# Mutating a minibinder against a Streptomyces PLAT/LH2 protein

A strand tyrosine, offering both an aromatic face and a hydroxyl group, marked the site studied on this PLAT/LH2 domain-containing protein from Streptomyces. Around it lay small serines and glycines and a positively charged patch of arginine and lysine.

Target sequence, possibly a single domain of the protein: MTDYRIAVYTADIDGAGTDANVYLTLYGSYGSSGEVQIDSASDDFERGSVHLSTFAFRELGSLGSLRVRHDNGGNRPGWFLDRIEVTNESDGSEWSFGCNRWLSDTDDDGRIERRLKATRIKN

Starting design, a helical minibinder of 68 residues: QNMKEKIKIEKQILIEAIEIILAKMKEKDENLQEFLEFAQEDDDTPDTQEYIEAMKKFILKRLEELKQ

All structures and outcomes described here were computed, and none was confirmed by experiment. Each design was made from the running best, initially the starting design, and compared with it. Mutations always refer to the binder.

## 1. Glu50Asp and Phe58Tyr

Together, Glu50Asp and Phe58Tyr were predicted to be strongly deleterious. On binder helix 3, Glu50 had formed a salt bridge with target Arg120, while Phe58 had only grazed target Ser29. Aspartate keeps the charge but is one carbon shorter, which may have strained the bridge. The variant could not be placed reliably on the target, and neither mutation was kept.

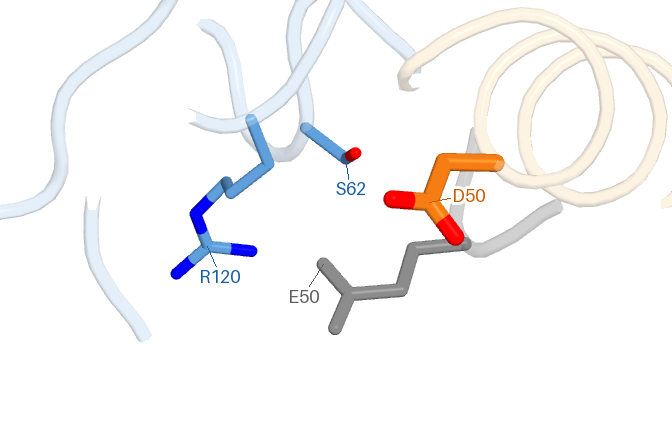
Glu50Asp overlaid on the earlier pose near target Ser62 and Arg120, with the old side chain gray, the new one orange and target residues blue. Each close-up shows one of several predicted models, with close polar atoms joined by dashes; the text follows the consensus of the predictions, so the two can differ.

## 2. Glu41His, Asp43Trp and Ala54Gly

The design carrying Glu41His, Asp43Trp and Ala54Gly was predicted to bind worse and was dropped. In the binder's loop, Glu41 had paired with target Arg115 and Lys117, salt bridges that a mostly neutral histidine would hardly replace. Binder Asp43 and Ala54 had made only marginal contact, although tryptophan adds bulk and glycine can loosen a helix. The new contacts remained uncertain.

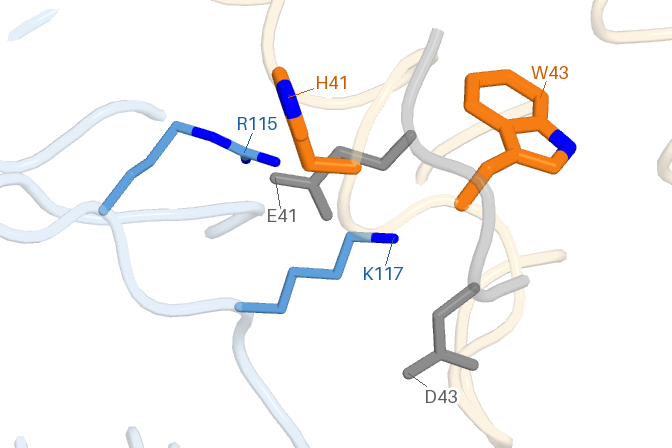
Glu41His and Asp43Trp overlaid on the earlier pose beside target Arg115 and Lys117.

## 3. Asp47Leu and Tyr51Phe

By the model, Asp47Leu with Tyr51Phe made binding far less likely. Binder Asp47 had rested against target Thr119. Binder Tyr51 had covered target Gly28, Ser29 and Ser62 through Gly64, with a backbone hydrogen bond to Ser62. Both mutations removed polar groups, possibly from places that preferred them, but no dependable pose emerged to check this. The running best stood.

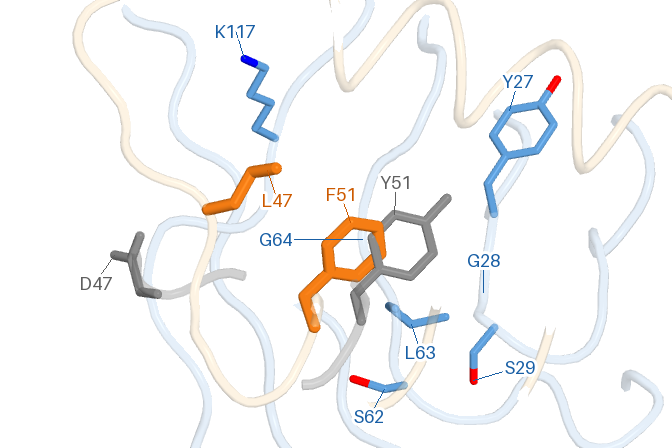
Tyr51Phe and Asp47Leu with target residues including Gly28, Ser29, Ser62 and Lys117.

## 4. Glu37Thr and Phe38Ser

Glu37Thr and Phe38Ser, neighbours on helix 2, were predicted to be deleterious as a pair and were discarded. The glutamate had bridged to target Arg67, and the phenylalanine had lain against target Arg115 and Lys117. Those long side chains offer nonpolar stems as well as charged tips. Short, neutral replacements probably served neither feature, though their placement was unresolved.

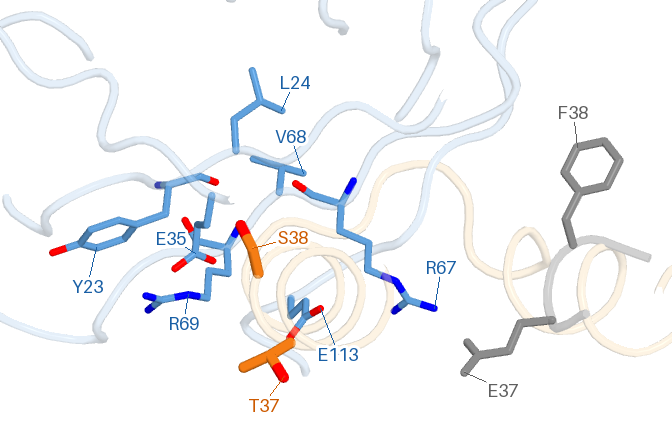
Phe38Ser and Glu37Thr overlaid on the earlier pose, with target residues including Arg67, Arg69 and Glu113.

## 5. Phe38Met, Glu41Arg and Asp43Glu

Much worse binding was predicted for Phe38Met, Glu41Arg and Asp43Glu, so none was retained. Binder Phe38 and Glu41 had both engaged target Arg115 and Lys117, while binder Asp43 had just brushed the lysine. Although the model gave no trustworthy arrangement, arginine at position 41 would plausibly repel this patch, and methionine would lack the ring's flat surface.

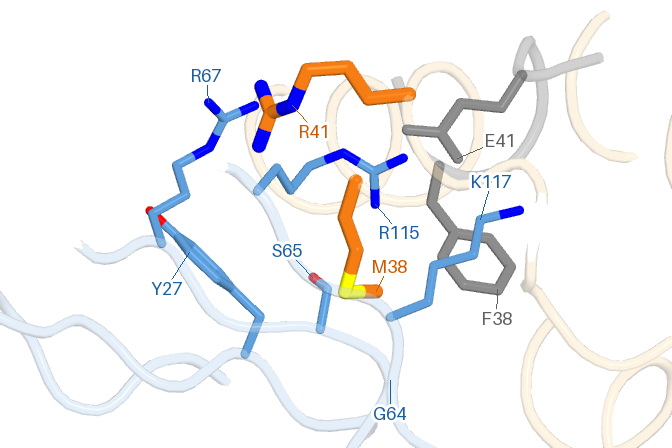
Phe38Met and Glu41Arg overlaid on the earlier pose near target Arg67, Arg115 and Lys117.

## 6. Glu34Asp and Glu50Ile

With Glu34Asp and Glu50Ile, the design was less likely to bind, by the model, and was set aside. From helix 2, Glu34 had touched target Tyr27, hydrogen bonded to Ser65 and formed salt bridges with Arg67 and Arg115. Shortening it may have disturbed that network, while isoleucine at position 50 could not pair with target Arg120. The uncertain structure could not separate these explanations.

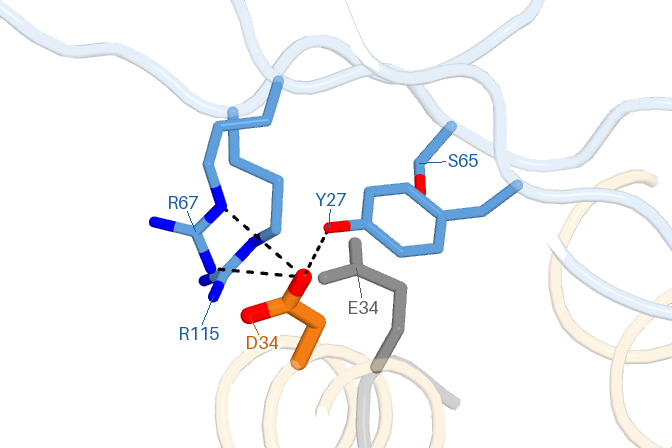
Glu34Asp among target Tyr27, Ser65, Arg67 and Arg115.

## 7. Glu30Lys, Asn31Leu and Glu50Ser

The combination of Glu30Lys, Asn31Leu and Glu50Ser was predicted to be highly deleterious. Binder Glu30 had hydrogen bonded to target Tyr27 and Ser32, and binder Asn31 to the backbone of target Gly28. Reversing one charge, removing an amide and giving up the bridge to target Arg120 may each have cost something. No clear pose resulted, and the running best was unchanged.

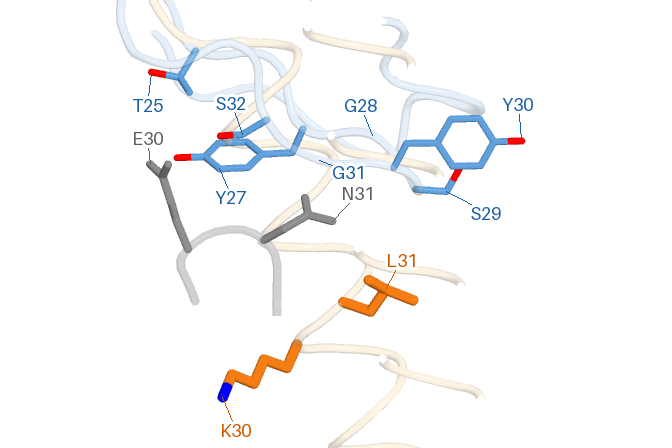
Asn31Leu and Glu30Lys overlaid on the earlier pose along target Tyr27 through Ser32.

## 8. Asp47Ile and Tyr51Phe

Pairing Asp47Ile with Tyr51Phe gave worse predicted binding, and the pair was dropped. As in design 3, the mutations affected the loop contact with target Thr119 and the ring beside target Ser62. The loss was smaller with isoleucine than with leucine, but neither variant had contacts reliable enough to explain why.

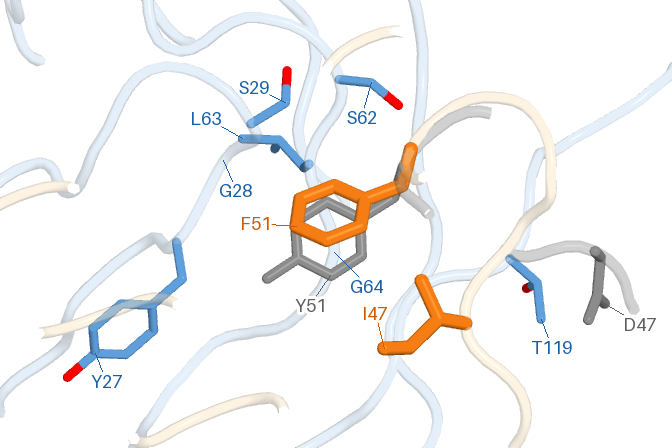
Tyr51Phe and Asp47Ile with target residues including Ser29, Ser62, Gly64 and Thr119.

## 9. Glu30Ala, Glu50Lys and Tyr51Phe

Glu30Ala, Glu50Lys and Tyr51Phe left the design much less likely to bind, by the model, and were not kept. Alanine could not reproduce the side-chain hydrogen bonds to target Tyr27 and Ser32. Lysine put a positive charge where glutamate had met target Arg120, suggesting repulsion. With the pose in doubt, the phenylalanine's share was unknown.

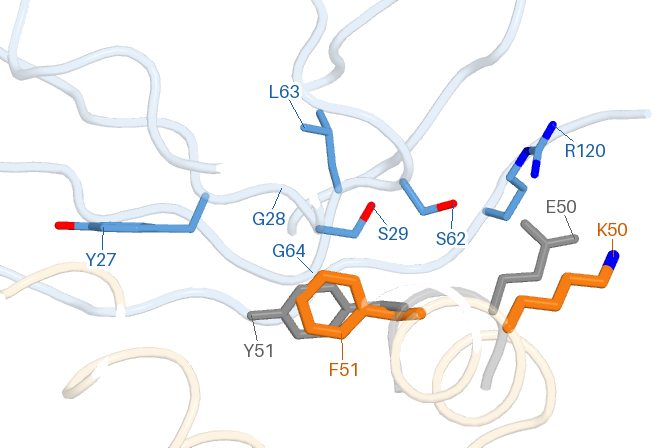
Tyr51Phe and Glu50Lys with target residues including Ser29, Ser62 and Arg120.

## 10. Met25Ala, Tyr51Phe and Lys61Arg

Met25Ala, Tyr51Phe and Lys61Arg were together predicted to be strongly beneficial, and this design became the running best. The binder shifted on the target. Its Phe51 lay against target Gly64, Ser65 and Lys117, and its Arg61 met target Tyr30, where lysine had made no lasting contact. Position 25 had no stable partner before or after. Binder Asn31, Glu37 and Phe38 gained contacts with target Ser32, Arg115 and Leu116, respectively.

Arginine's flat guanidinium group suits an aromatic neighbour, and losing the hydroxyl may have let the ring at position 51 resettle. However, Tyr51Phe had also appeared in three losing designs, so it could not be credited alone.

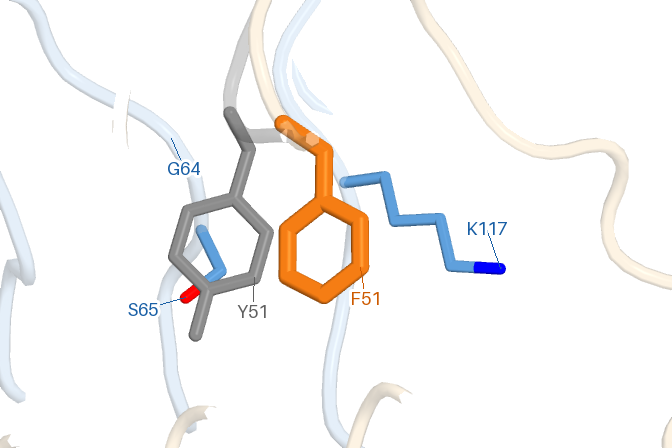
Tyr51Phe beside target Gly64, Ser65 and Lys117, with the old binder overlaid on the new pose.

## 11. Glu34Asp and Phe35Val

Predicted binding fell sharply with Glu34Asp and Phe35Val, which were discarded. Binder Glu34 had leaned on target Tyr27 while bridging to Arg67 and Arg115, and binder Phe35 had skimmed target Gly28 and Ser65. Shrinking both may have left helix 2 short of its partners, though the model settled on no convincing placement.

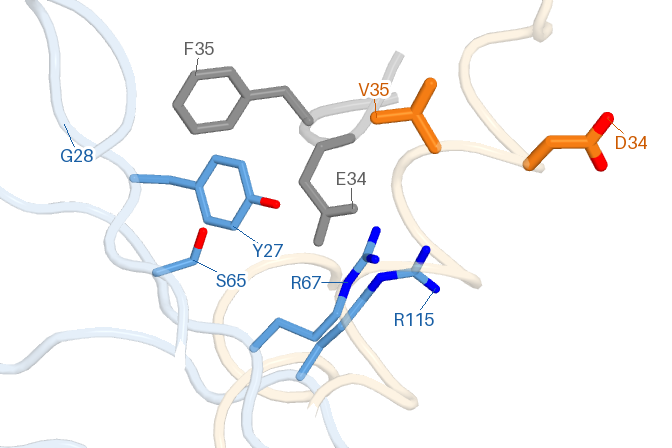
Glu34Asp and Phe35Val overlaid on the earlier pose near target Tyr27, Ser65, Arg67 and Arg115.

## 12. Glu34Leu and Arg61Asn

The design with Glu34Leu and Arg61Asn was predicted to bind far worse, leaving the running best in place. Binder Leu34 lost the salt bridges to target Arg67 and Arg115 and only grazed Ser32. Binder Asn61 still touched target Tyr30 and added a hydrogen bond to the Ser29 backbone, so position 34 seemed the likelier cause. Among other changes, binder Glu37 lost its bridge to target Arg115, and binder Asp44 approached the like charge of target Asp109.

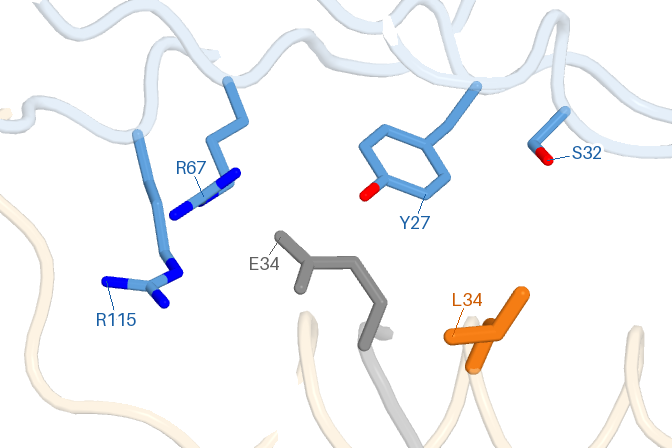
Glu34Leu with target Tyr27, Ser32, Arg67 and Arg115.

## 13. Asn31Thr and Phe58Tyr

By the model, Asn31Thr with Phe58Tyr made binding far more likely, and both joined the running best. Like the asparagine, Thr31 touched target Gly31 and hydrogen bonded to Ser32, now through that residue's backbone. Tyr58 covered target Ser29, Tyr30 and Gly31 just as phenylalanine had, while binder Phe35 gained contact with target Tyr27. The compact threonine may have let helix 2 sit closer, but these modest changes did not fully explain so large a gain.

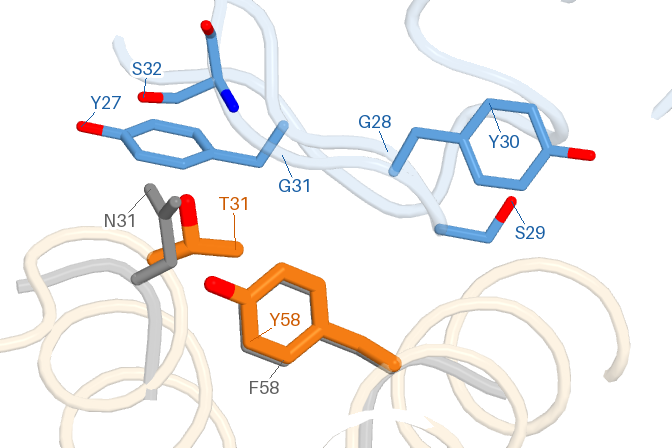
Phe58Tyr and Asn31Thr along target Tyr27 through Ser32.

## 14. Glu34Asp, Glu50Asp and Lys57Ile

A strongly deleterious effect was predicted for Glu34Asp, Glu50Asp and Lys57Ile, and none was carried forward. Binder Glu34 had bridged to target Arg67 and Arg115, while binder Glu50 had lain along target Ala118 through Arg120. Binder Lys57 had donated a hydrogen bond to target Ser62, which isoleucine's side chain cannot do. Lost reach and polarity were plausible causes, but the new contacts could not be established.

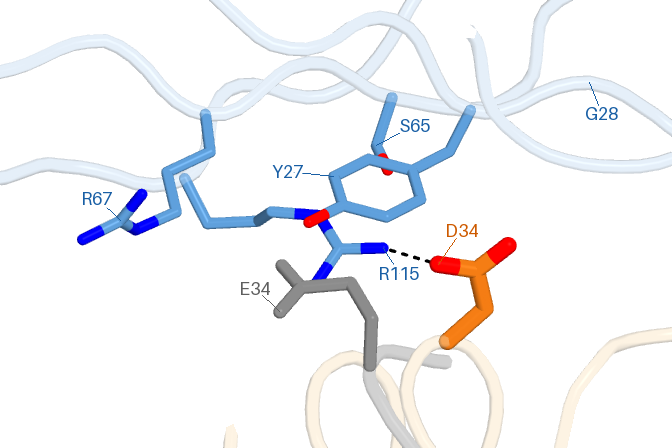
Glu34Asp with target Tyr27, Gly28, Ser65, Arg67 and Arg115.

## 15. Glu34Asp and Glu50Asp

Glu34Asp and Glu50Asp were predicted to make binding much worse even with Lys57 intact, and were rejected. Binder Asp34 kept its salt bridges, and Asp50 kept a hydrogen bond to the backbone of target Arg120, although both packed less extensively. In the binder's loop, Thr45 and Thr48 lost hydrogen bonds to target Lys117 and Ala118. The shorter acids may have held their partners at the expense of the surrounding fit.

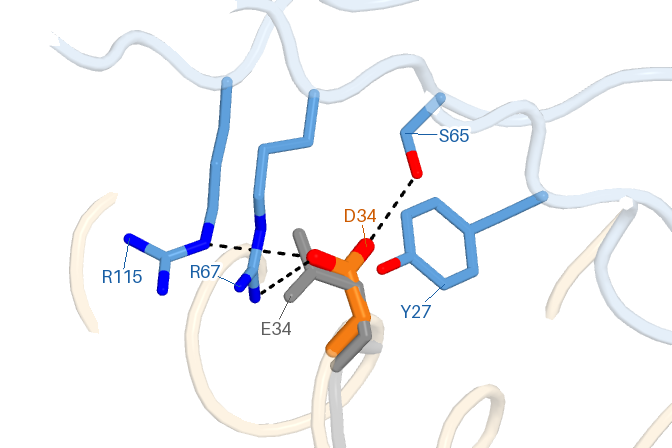
Glu34Asp beside target Tyr27, Ser65, Arg67 and Arg115.

## 16. Phe38Asn, Asp43Ser and Phe51Trp

After Phe38Asn, Asp43Ser and Phe51Trp, the design was far less likely to bind, by the model, and the running best remained. Binder Phe38 had spanned target Ser65 and Arg115 through Lys117, with binder Phe51 sharing the serine and lysine. Asp43 of the binder had been peripheral. Asparagine probably offered too little nonpolar surface and tryptophan perhaps too much bulk, though no reliable structure supported either reading.

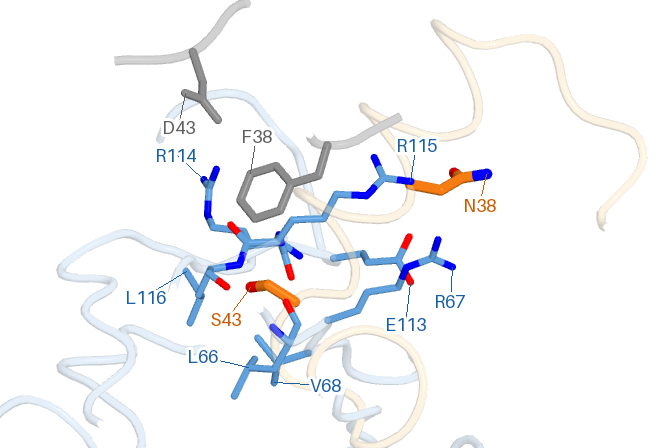
Phe38Asn and Asp43Ser overlaid on the earlier pose, with target residues including Arg67, Arg115 and Leu116.

## The overall best design

Design 13 was the overall best and was predicted to bind far better than the start, with a confidently modelled interface. It carried Met25Ala, Asn31Thr, Tyr51Phe, Phe58Tyr and Lys61Arg.

Final sequence: QNMKEKIKIEKQILIEAIEIILAKAKEKDETLQEFLEFAQEDDDTPDTQEFIEAMKKYILRRLEELKQ

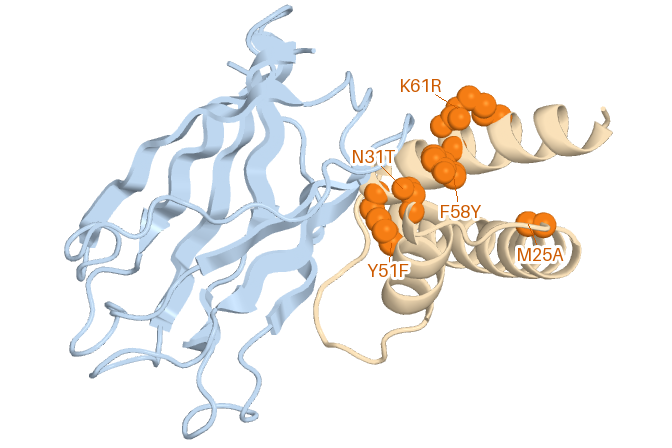
The final complex, with the target pale blue, the binder pale orange and side chains that differ from the start as orange spheres.

## What the predictions favored

Because mutations always came in groups, preferences at single positions remained inferences. Against the target's basic patch, the predictions favored acidic binder residues: a full-length glutamate at 34 for Arg67 and Arg115, glutamates at 37 and 41 for Arg115, and aspartate at 47 for Lys117. Phenylalanines at 38 and 51 supplied packing around target Ser65 and Lys117, and another at 35 met target Tyr27.

Along the target loop from Ser29 to Ser32, the favored binder combined a small polar threonine at 31, lysine at 57, tyrosine at 58 and arginine at 61. Its Thr45, Thr48 and Glu50 hydrogen bonded along target Lys117 to Arg120.

The predictions argued against shortening or neutralizing the binder's glutamates at 34 and 50, placing positive charge at 41 or 50, making 47 hydrophobic, or giving up the aromatic ring at 38.